# Meeting the R70 surface of bS16: a minibinder study

What should a small protein place against an arginine that shares its patch with a tyrosine, a phenylalanine and two leucines? That arginine is the most distinctive feature of this site on the small ribosomal subunit protein bS16, a component of the bacterial ribosome. It offers positive charge in largely greasy surroundings, so a partner has to satisfy both.

Target, bS16: MVVIRLARHGRKNFPFYKIVVSDSRFSVKKRFIERIGFFNPFSLVKEKKFNINIDRFQYWINKGAKPSDRTRNLISKFNSIDT

Starting binder, 94 residues: DSYDEAYKEFAKYKDPKALLKKLLEVVKEIYEEAKKEGKATKKMKDLVKAMEKVVDKKVKDASISFILEDVLDAESLDDFLDNLKALIKLIKQQ

Folding the sequences together gives this model.
């Protein structure tokens, strides 16, 4: 099953997340098909805190990819909240 | 219930900055206590759950809420402590 999930990167105590399309069977191998965005909780600049490539997201959704709950919630918070 | 008591205490803070300062103090205490106890206790997790609720309502900061979820989702003590440290650094950044 193809999923859209957050892959934890960055350094200890300073996580950075990539929004990735991956096969759920390969989660332990850190393999992914495509990176379509990012979330940096520590960015002080709004434009560098969250980003997702909407075209690629829609493409994978149309292919039957399932976003994880945390991914869905994160997208909802940034796309529905302006200030 | 330890969750309800924590929520009532945090809910007293009307100013988001004052609330975050209080949360920072409590997170630091949880970090040191978890190191001493060698585990994340139910009381510690209930405190974090109350923090998440109050942050969602009064601070509305997606980054802090996300890291609070990381703390609650930790599968090991090492991850719990690492996520608490990340939370401390993130709150101090505010």
């Amino acid at each position: 099953m193809v999923v859209i999930r957050l892959a934890r990167h960055g350094r200890k105590n300073f996580p950075f997340y990539k929004i990735v399309v991956s096969d759920s069977r390969f989660s332990v191998k850190k393999r992914f098909i495509e990176r379509i965005g990012f979330f940096n909780p520590f960015s002080l600049v709004k434009e560098k805190k969250f980003n997702i490539n909407i075209d690629r997201f829609q493409y994978w959704i149309n292919k039957g990819a399932k976003p994880s709950d945390r991914t869905r919630n994160l997208i909802s918070k940034f796309n529905s909240i302006d200030t | 219930d330890s969750y309800d008591e924590a929520y009532k205490e945090f809910a007293k803070y009307k100013d988001p900055k004052a609330l975050l300062k209080k949360l920072l103090e409590v997170v630091k205490e949880i970090y040191e206590e978890a190191k001493k106890e060698g585990k994340a206790t139910k009381k510690m997790k209930d405190l974090v759950k109350a923090m998440e609720k109050v942050v969602d309502k009064k601070v509305k900061d997606a980054s802090i809420s996300f890291i609070l979820e990381d703390v609650l989702d930790a599968e090991s003590l090492d991850d719990f402590l690492d996520n608490l440290k990340a939370l401390i650094k993130l709150i101090k950044q505010q």

The arginine is the target's R70, and its neighbors are Y17, F39, L6 and L74. In the starting design, binder helix 4 covers this patch: F66 lies across it, while E69 and D70 form salt bridges with R70. Binder helix 5 runs along the target's loops, near N13 and F42. Every structure here is a computer model, and every outcome is a judgment drawn from such models, not a laboratory measurement.

## The P41 and F42 edge

What happens if L90, on binder helix 5, becomes asparagine, L90N? The modelled interface deteriorates sharply, and the starting design remains the running best. L90 rests against the target's F42, a hydrophobic side chain meeting an aromatic ring. With N90, the model no longer settles on a dependable placement. A likely reason is polarity: asparagine offers F42 little of the greasy contact that leucine does.

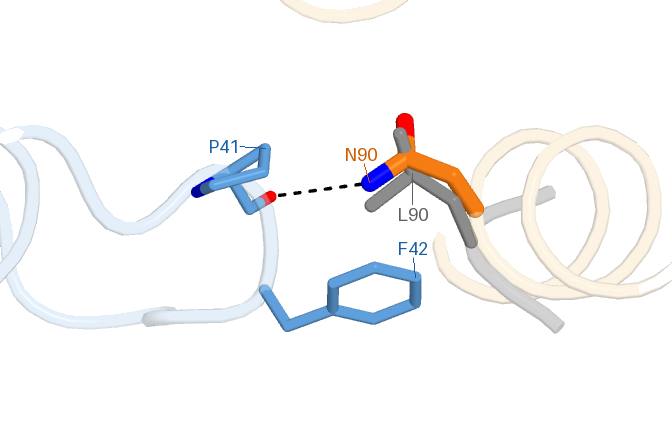
L90N beside the target's P41 and F42, with the old side chain in gray, the new one in orange and the target's residues in blue. Throughout, dashed lines are the polar contacts of just the one model drawn; the description keeps to bonds found in a majority of the models.

On binder helix 4, how does the swap S63F fare? Again there is a sharp deterioration in the modelled interface, so serine stays. S63 is small and polar; its side chain hydrogen-bonds to the backbone of the target's P41 and to K49, and it also touches P41. F63 has no reliable modelled position. Phenylalanine is much larger and cannot hydrogen-bond through its side chain, which probably explains the loss.

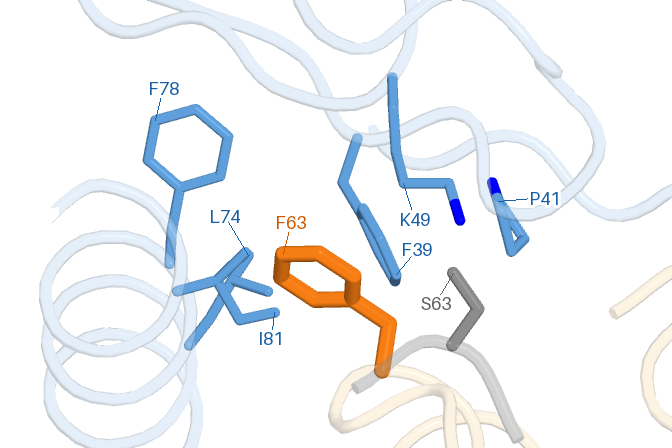
S63F with the target's F39, P41, K49, L74, F78 and I81.

## The N13 loop and the K77–F78 end

Now take two swaps together on helix 5, A86N and L90F. Does the pair help? No: the modelled interface deteriorates sharply, and neither swap is kept. A86 sits against the target's N13, and L90 against F42. In the variant, neither new side chain has a trustworthy placement. Both are bulkier than the residues they replace, so crowding is a possible cause, but the pair cannot show which one does the harm.

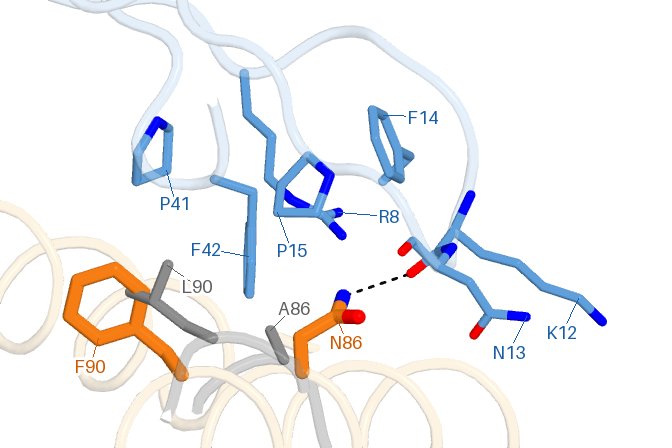
A86N and L90F with the target's R8, K12, N13, F14, P15, P41 and F42.

What of another helix 5 pair, K85E with A86S? The modelled interface stays level, and the running best is unchanged. K85 and A86 both lie against the target's N13. E85 trades that contact for a hydrogen bond to N13, while S86 keeps its contact and adds a hydrogen bond to N13's backbone. The binder's K89 also gains a hydrogen bond to N13. A polar asparagine can plausibly accept either style of contact, which may be why the extra bonds bring no gain.

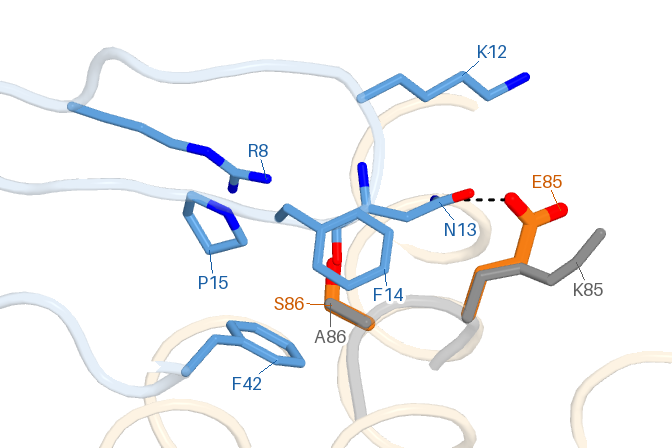
K85E and A86S with the target's R8, K12, N13, F14, P15 and F42.

Suppose A62P, on helix 4, is combined with K85M, on helix 5. Does the design gain? Yes, the modelled interface improves plainly, and both swaps are carried forward. P62 touches the target's K77 and F78, just as A62 did, and M85 touches N13, as K85 did. The new feature lies elsewhere: the binder's D56 forms a salt bridge with the target's K77. That pairing of opposite charges may contribute, but the two swaps came together, so neither can be credited alone.

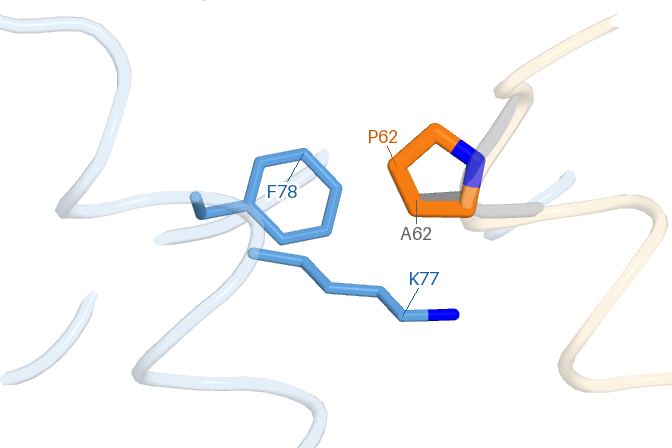
A62P beside the target's K77 and F78.

## From F42 to the Y17–R70 patch

With A62P and K85M in place, what does L90F do on its own? The modelled interface deteriorates, so leucine remains. F90 still meets the target's F42 and reaches P41 as well. Around it, however, S63 loses its hydrogen bond to P41's backbone, I67 loses its contact with P41, and D82 exchanges its salt bridge with R8 for one with K12. D61 does gain a salt bridge with K49. The larger ring probably disturbs its neighbors more than its added contact repays.

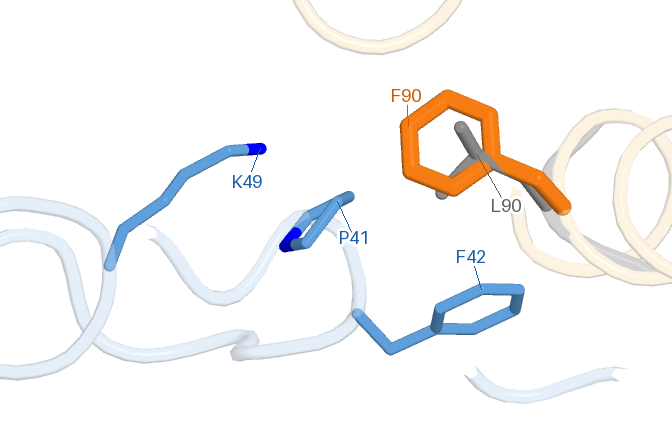
L90F with the target's P41, F42 and K49.

And D4E, far off on helix 1? The modelled interface holds steady, and D4 is retained. Neither the aspartate nor the glutamate has a lasting contact with the target. The only listed change is that the binder's I67 loses its contact with P41. Since both residues are acidic and this position is away from the interface, a level result is unsurprising.

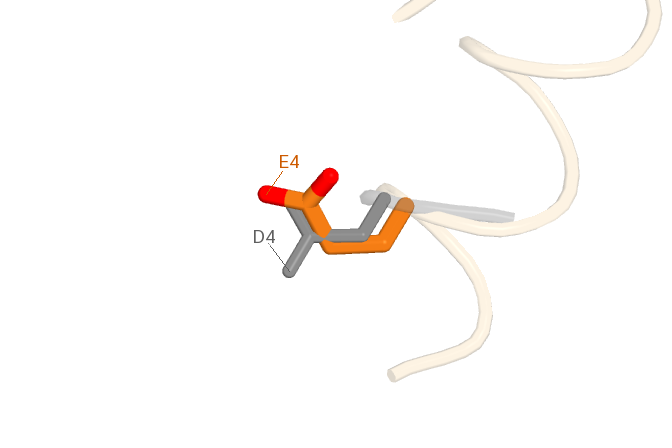
D4E, with no target residue close enough to be drawn.

What if F66, on helix 4, gains a hydroxyl group through F66Y? The modelled interface improves, and Y66 joins the running best. Both rings lie against the target's L6, Y17, F39, R70 and L74, and the backbone at position 66 keeps its hydrogen bond to R70. Nearby, D61 gains a salt bridge with K49, E69 now also lies against R70, and I67 moves its contact from P41 to Y17. S63 loses its hydrogen bond to P41's backbone. Tyrosine is aromatic yet partly polar, which may suit a patch that mixes greasy residues with a charged one.

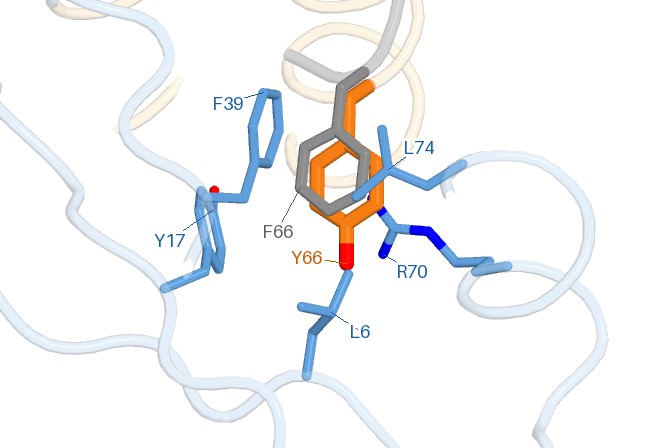
F66Y with the target's L6, Y17, F39, R70 and L74.

## R8, N13 and the R70 charge

On helix 5, can D82G and A86V be made together at a profit? The modelled interface comes out about even, and neither swap is adopted. D82 has a salt bridge with the target's R8 and hydrogen bonds to N13; G82, with no side chain to offer, has only slight contact with N13. V86 keeps A86's contacts with N13 and P15 and adds F42. Elsewhere, D70 picks up a salt bridge with R8 and S63 meets F39, but contacts from I67 to Y17, E69 to R70 and M85 to N13 disappear. Gains and losses may offset each other, though the pair hides each swap's share.

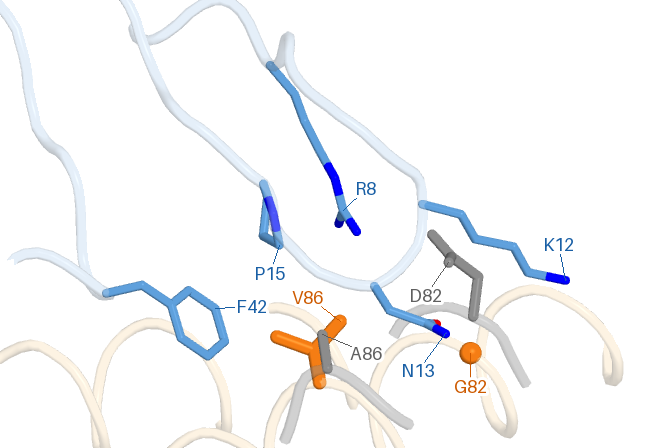
D82G and A86V with the target's R8, K12, N13, P15 and F42.

Does it matter whether the acid at position 70 of helix 4 is short or long, as D70E asks? It does: the modelled interface improves, and E70 is carried forward. D70 hydrogen-bonds to the target's Y17 and forms a salt bridge with R70. E70 keeps both and also lies against Y17. The binder's D61 loses its salt bridge with K49. Glutamate has the same charge but a longer chain, so the likely benefit is added contact without giving up the pairing with R70.

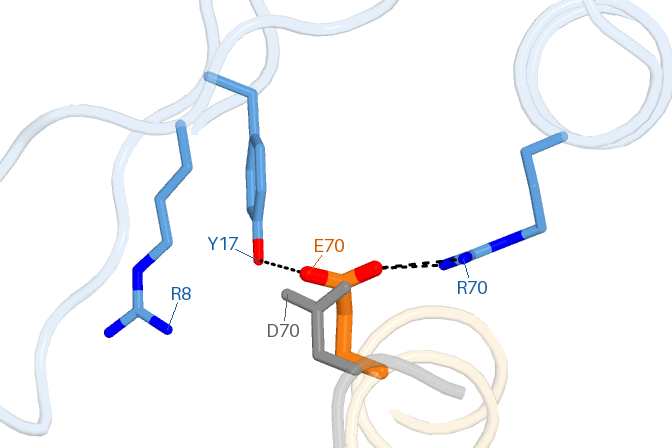
D70E with the target's R8, Y17 and R70.

## Around Y17 and P15

With E70 present, what does returning position 66 to phenylalanine do, Y66F? The modelled interface deteriorates, and Y66 stays. F66 still covers the target's L6, Y17, F39 and R70, and its backbone still hydrogen-bonds to R70, but contact with L74 is gone. S63 regains its hydrogen bond to P41's backbone. The only chemical difference is the hydroxyl group, so this agrees with F66Y: the predictions prefer tyrosine here in both directions.

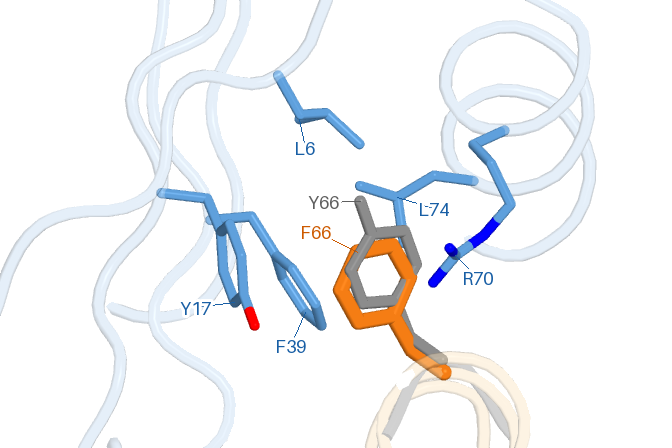
Y66F with the target's L6, Y17, F39, R70 and L74.

One step along helix 4, is an aromatic ring also welcome at position 67, as in I67F? The modelled interface deteriorates sharply, and isoleucine is kept. I67 touches the target's Y17; F67 touches Y17, P15 and P41. Yet D82, over on helix 5, loses its salt bridge with R8 and its hydrogen bonds to N13, turning to K12 instead. D61 gains a salt bridge with K49. The bulk of phenylalanine may cost the rest of the interface more than its wider contact earns.

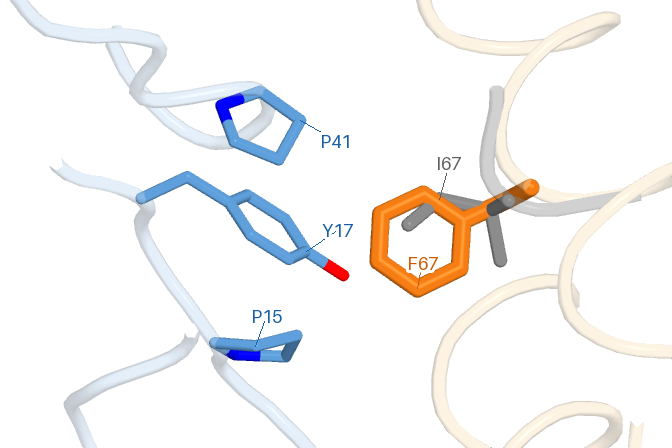
I67F with the target's P15, Y17 and P41.

Back on helix 5, what follows from lengthening A86 to methionine, A86M? The modelled interface deteriorates sharply, and the alanine remains. A86 lies against the target's N13 and P15, and M86 adds R8. In exchange, D82 loses its salt bridge with R8 and its hydrogen bond to N13's backbone, pairing with K12 instead, and E70 loses its hydrogen bond to Y17. A long side chain probably crowds this spot and unsettles the charged contacts nearby.

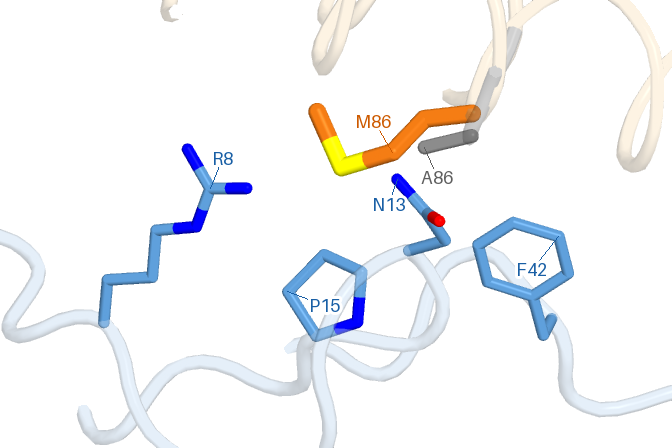
A86M with the target's R8, N13, P15 and F42.

## Helix 3, the R70 patch and F42 again

Can a residue without a target contact still matter? Consider V59R, on helix 3. The modelled interface deteriorates sharply, and V59 is retained. The valine has no lasting contact with the target, and the arginine has no dependable placement at all. The contacts do not explain the drop; they show only that swapping a greasy residue for a charged one here is costly in the model.

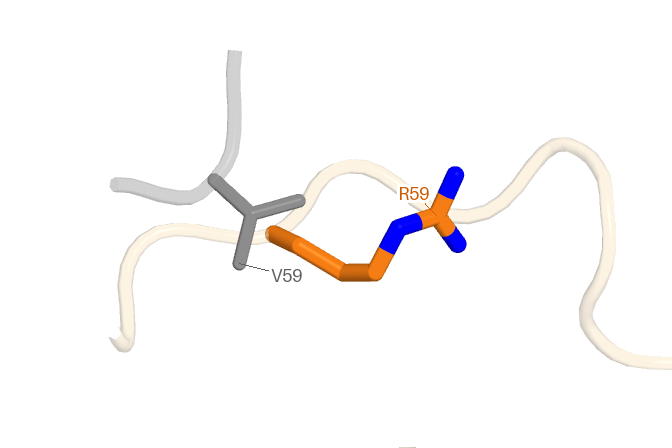
V59R, with no target residue close enough to be drawn.

Since the target's R70 is positive, would an acid at position 66 serve, Y66E? The modelled interface deteriorates sharply, so the tyrosine stays. Y66 spreads over L6, Y17, F39, R70 and L74, with its backbone hydrogen-bonded to R70. E66 has no reliable position. A negative charge might attract R70, but it probably cannot replace an aromatic ring among so many greasy neighbors.

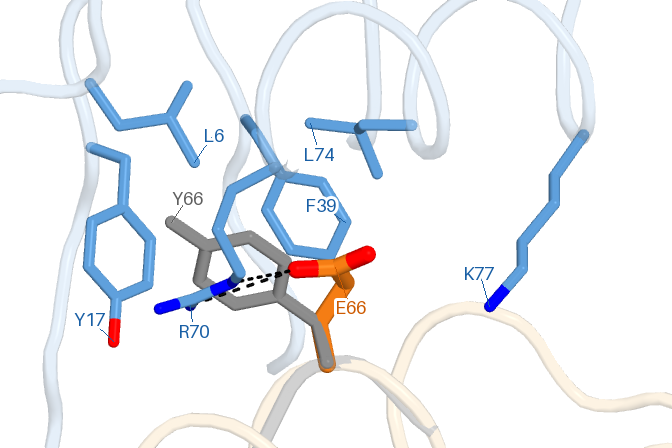
Y66E with the target's L6, Y17, F39, R70, L74 and K77.

Near the end of helix 5, what does Q93I change? Next to nothing: the modelled interface stays about level, and Q93 is kept. Its side chain hydrogen-bonds to the backbone of the target's F42 and touches F42 and L44. I93 keeps only the contact with F42. Greasy contact with that ring may make up for the lost hydrogen bond.

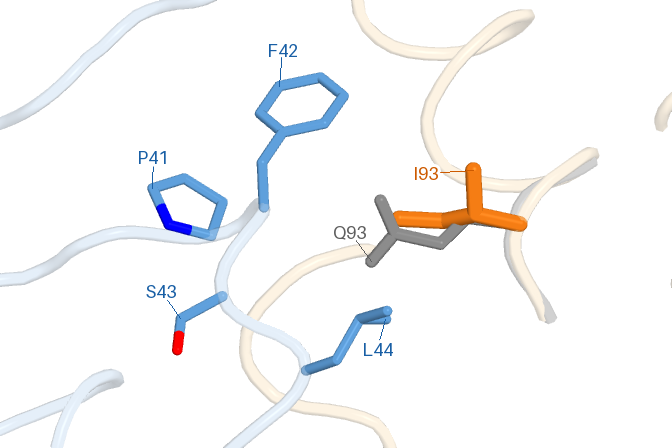
Q93I with the target's P41, F42, S43 and L44.

Finally, what if V59R and Y66F are combined? The modelled interface deteriorates sharply, and neither swap is adopted. R59 is now placed, but still has no lasting target contact. F66 keeps L6, Y17, F39 and R70 but loses L74 and its backbone hydrogen bond to R70. E70 gains a salt bridge with R8, D61 gains one with K49, and I67 meets P41. Lost are the salt bridges from D56 to K77 and D82 to R8, and D82's hydrogen bond to N13's backbone. Each swap is also unfavorable alone, so the result is consistent, but the pair does not divide the blame.

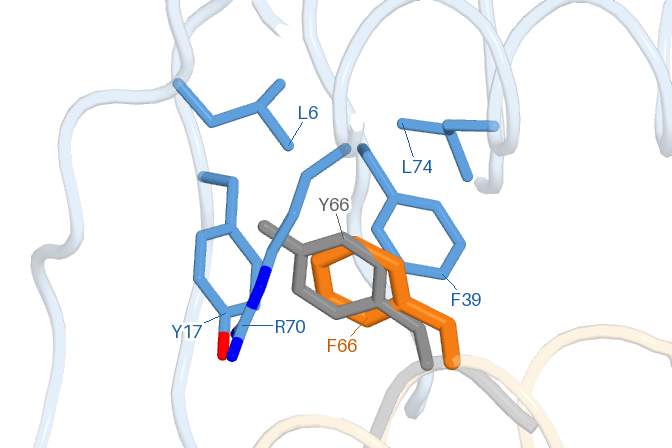
Y66F, from the variant that also carries V59R, with the target's L6, Y17, F39, R70 and L74.

## What this target wants from a binder

The overall best design is the start plus A62P, K85M, F66Y and D70E, and its modelled interface is far better than the starting one.

Final design: DSYDEAYKEFAKYKDPKALLKKLLEVVKEIYEEAKKEGKATKKMKDLVKAMEKVVDKKVKDPSISYILEEVLDAESLDDFLDNLMALIKLIKQQ

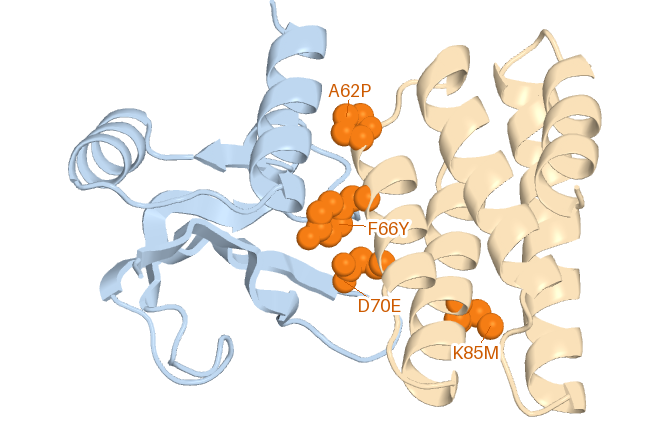
The whole final complex, with the target in pale blue, the binder in pale orange and the side chains that differ from the start as orange spheres.

Around the target's R70, the predictions favor an aromatic ring with a hydroxyl group at position 66: tyrosine does better than phenylalanine, and glutamate fails badly. They favor an acid at position 70, with glutamate ahead of aspartate. In the final model, E69 and D73 also form salt bridges with R70. Beside this patch, isoleucine suits position 67, and phenylalanine is too costly.

Along P41 and F42, the predictions favor leucine at 90, neither polar asparagine nor larger phenylalanine, and a small polar serine at 63. Position 93 accepts glutamine or isoleucine.

Near N13, alanine at 86 is the safe choice, since methionine is strongly unfavorable. Serine and valine there were level only alongside other swaps. D82 pairs with the target's R8 in the final model, yet its loss together with A86V was neutral, so its importance remains open. P62 and M85 are favored as a pair, with their separate worth unknown. Away from the target, V59 should not become arginine, even though the contacts do not say why.

The broad lesson is to match R70 with acid, cover its greasy neighbors with a tyrosine, and be wary of bulk where small or medium side chains already fit. These are preferences of the models, and whether the design truly binds is unknown.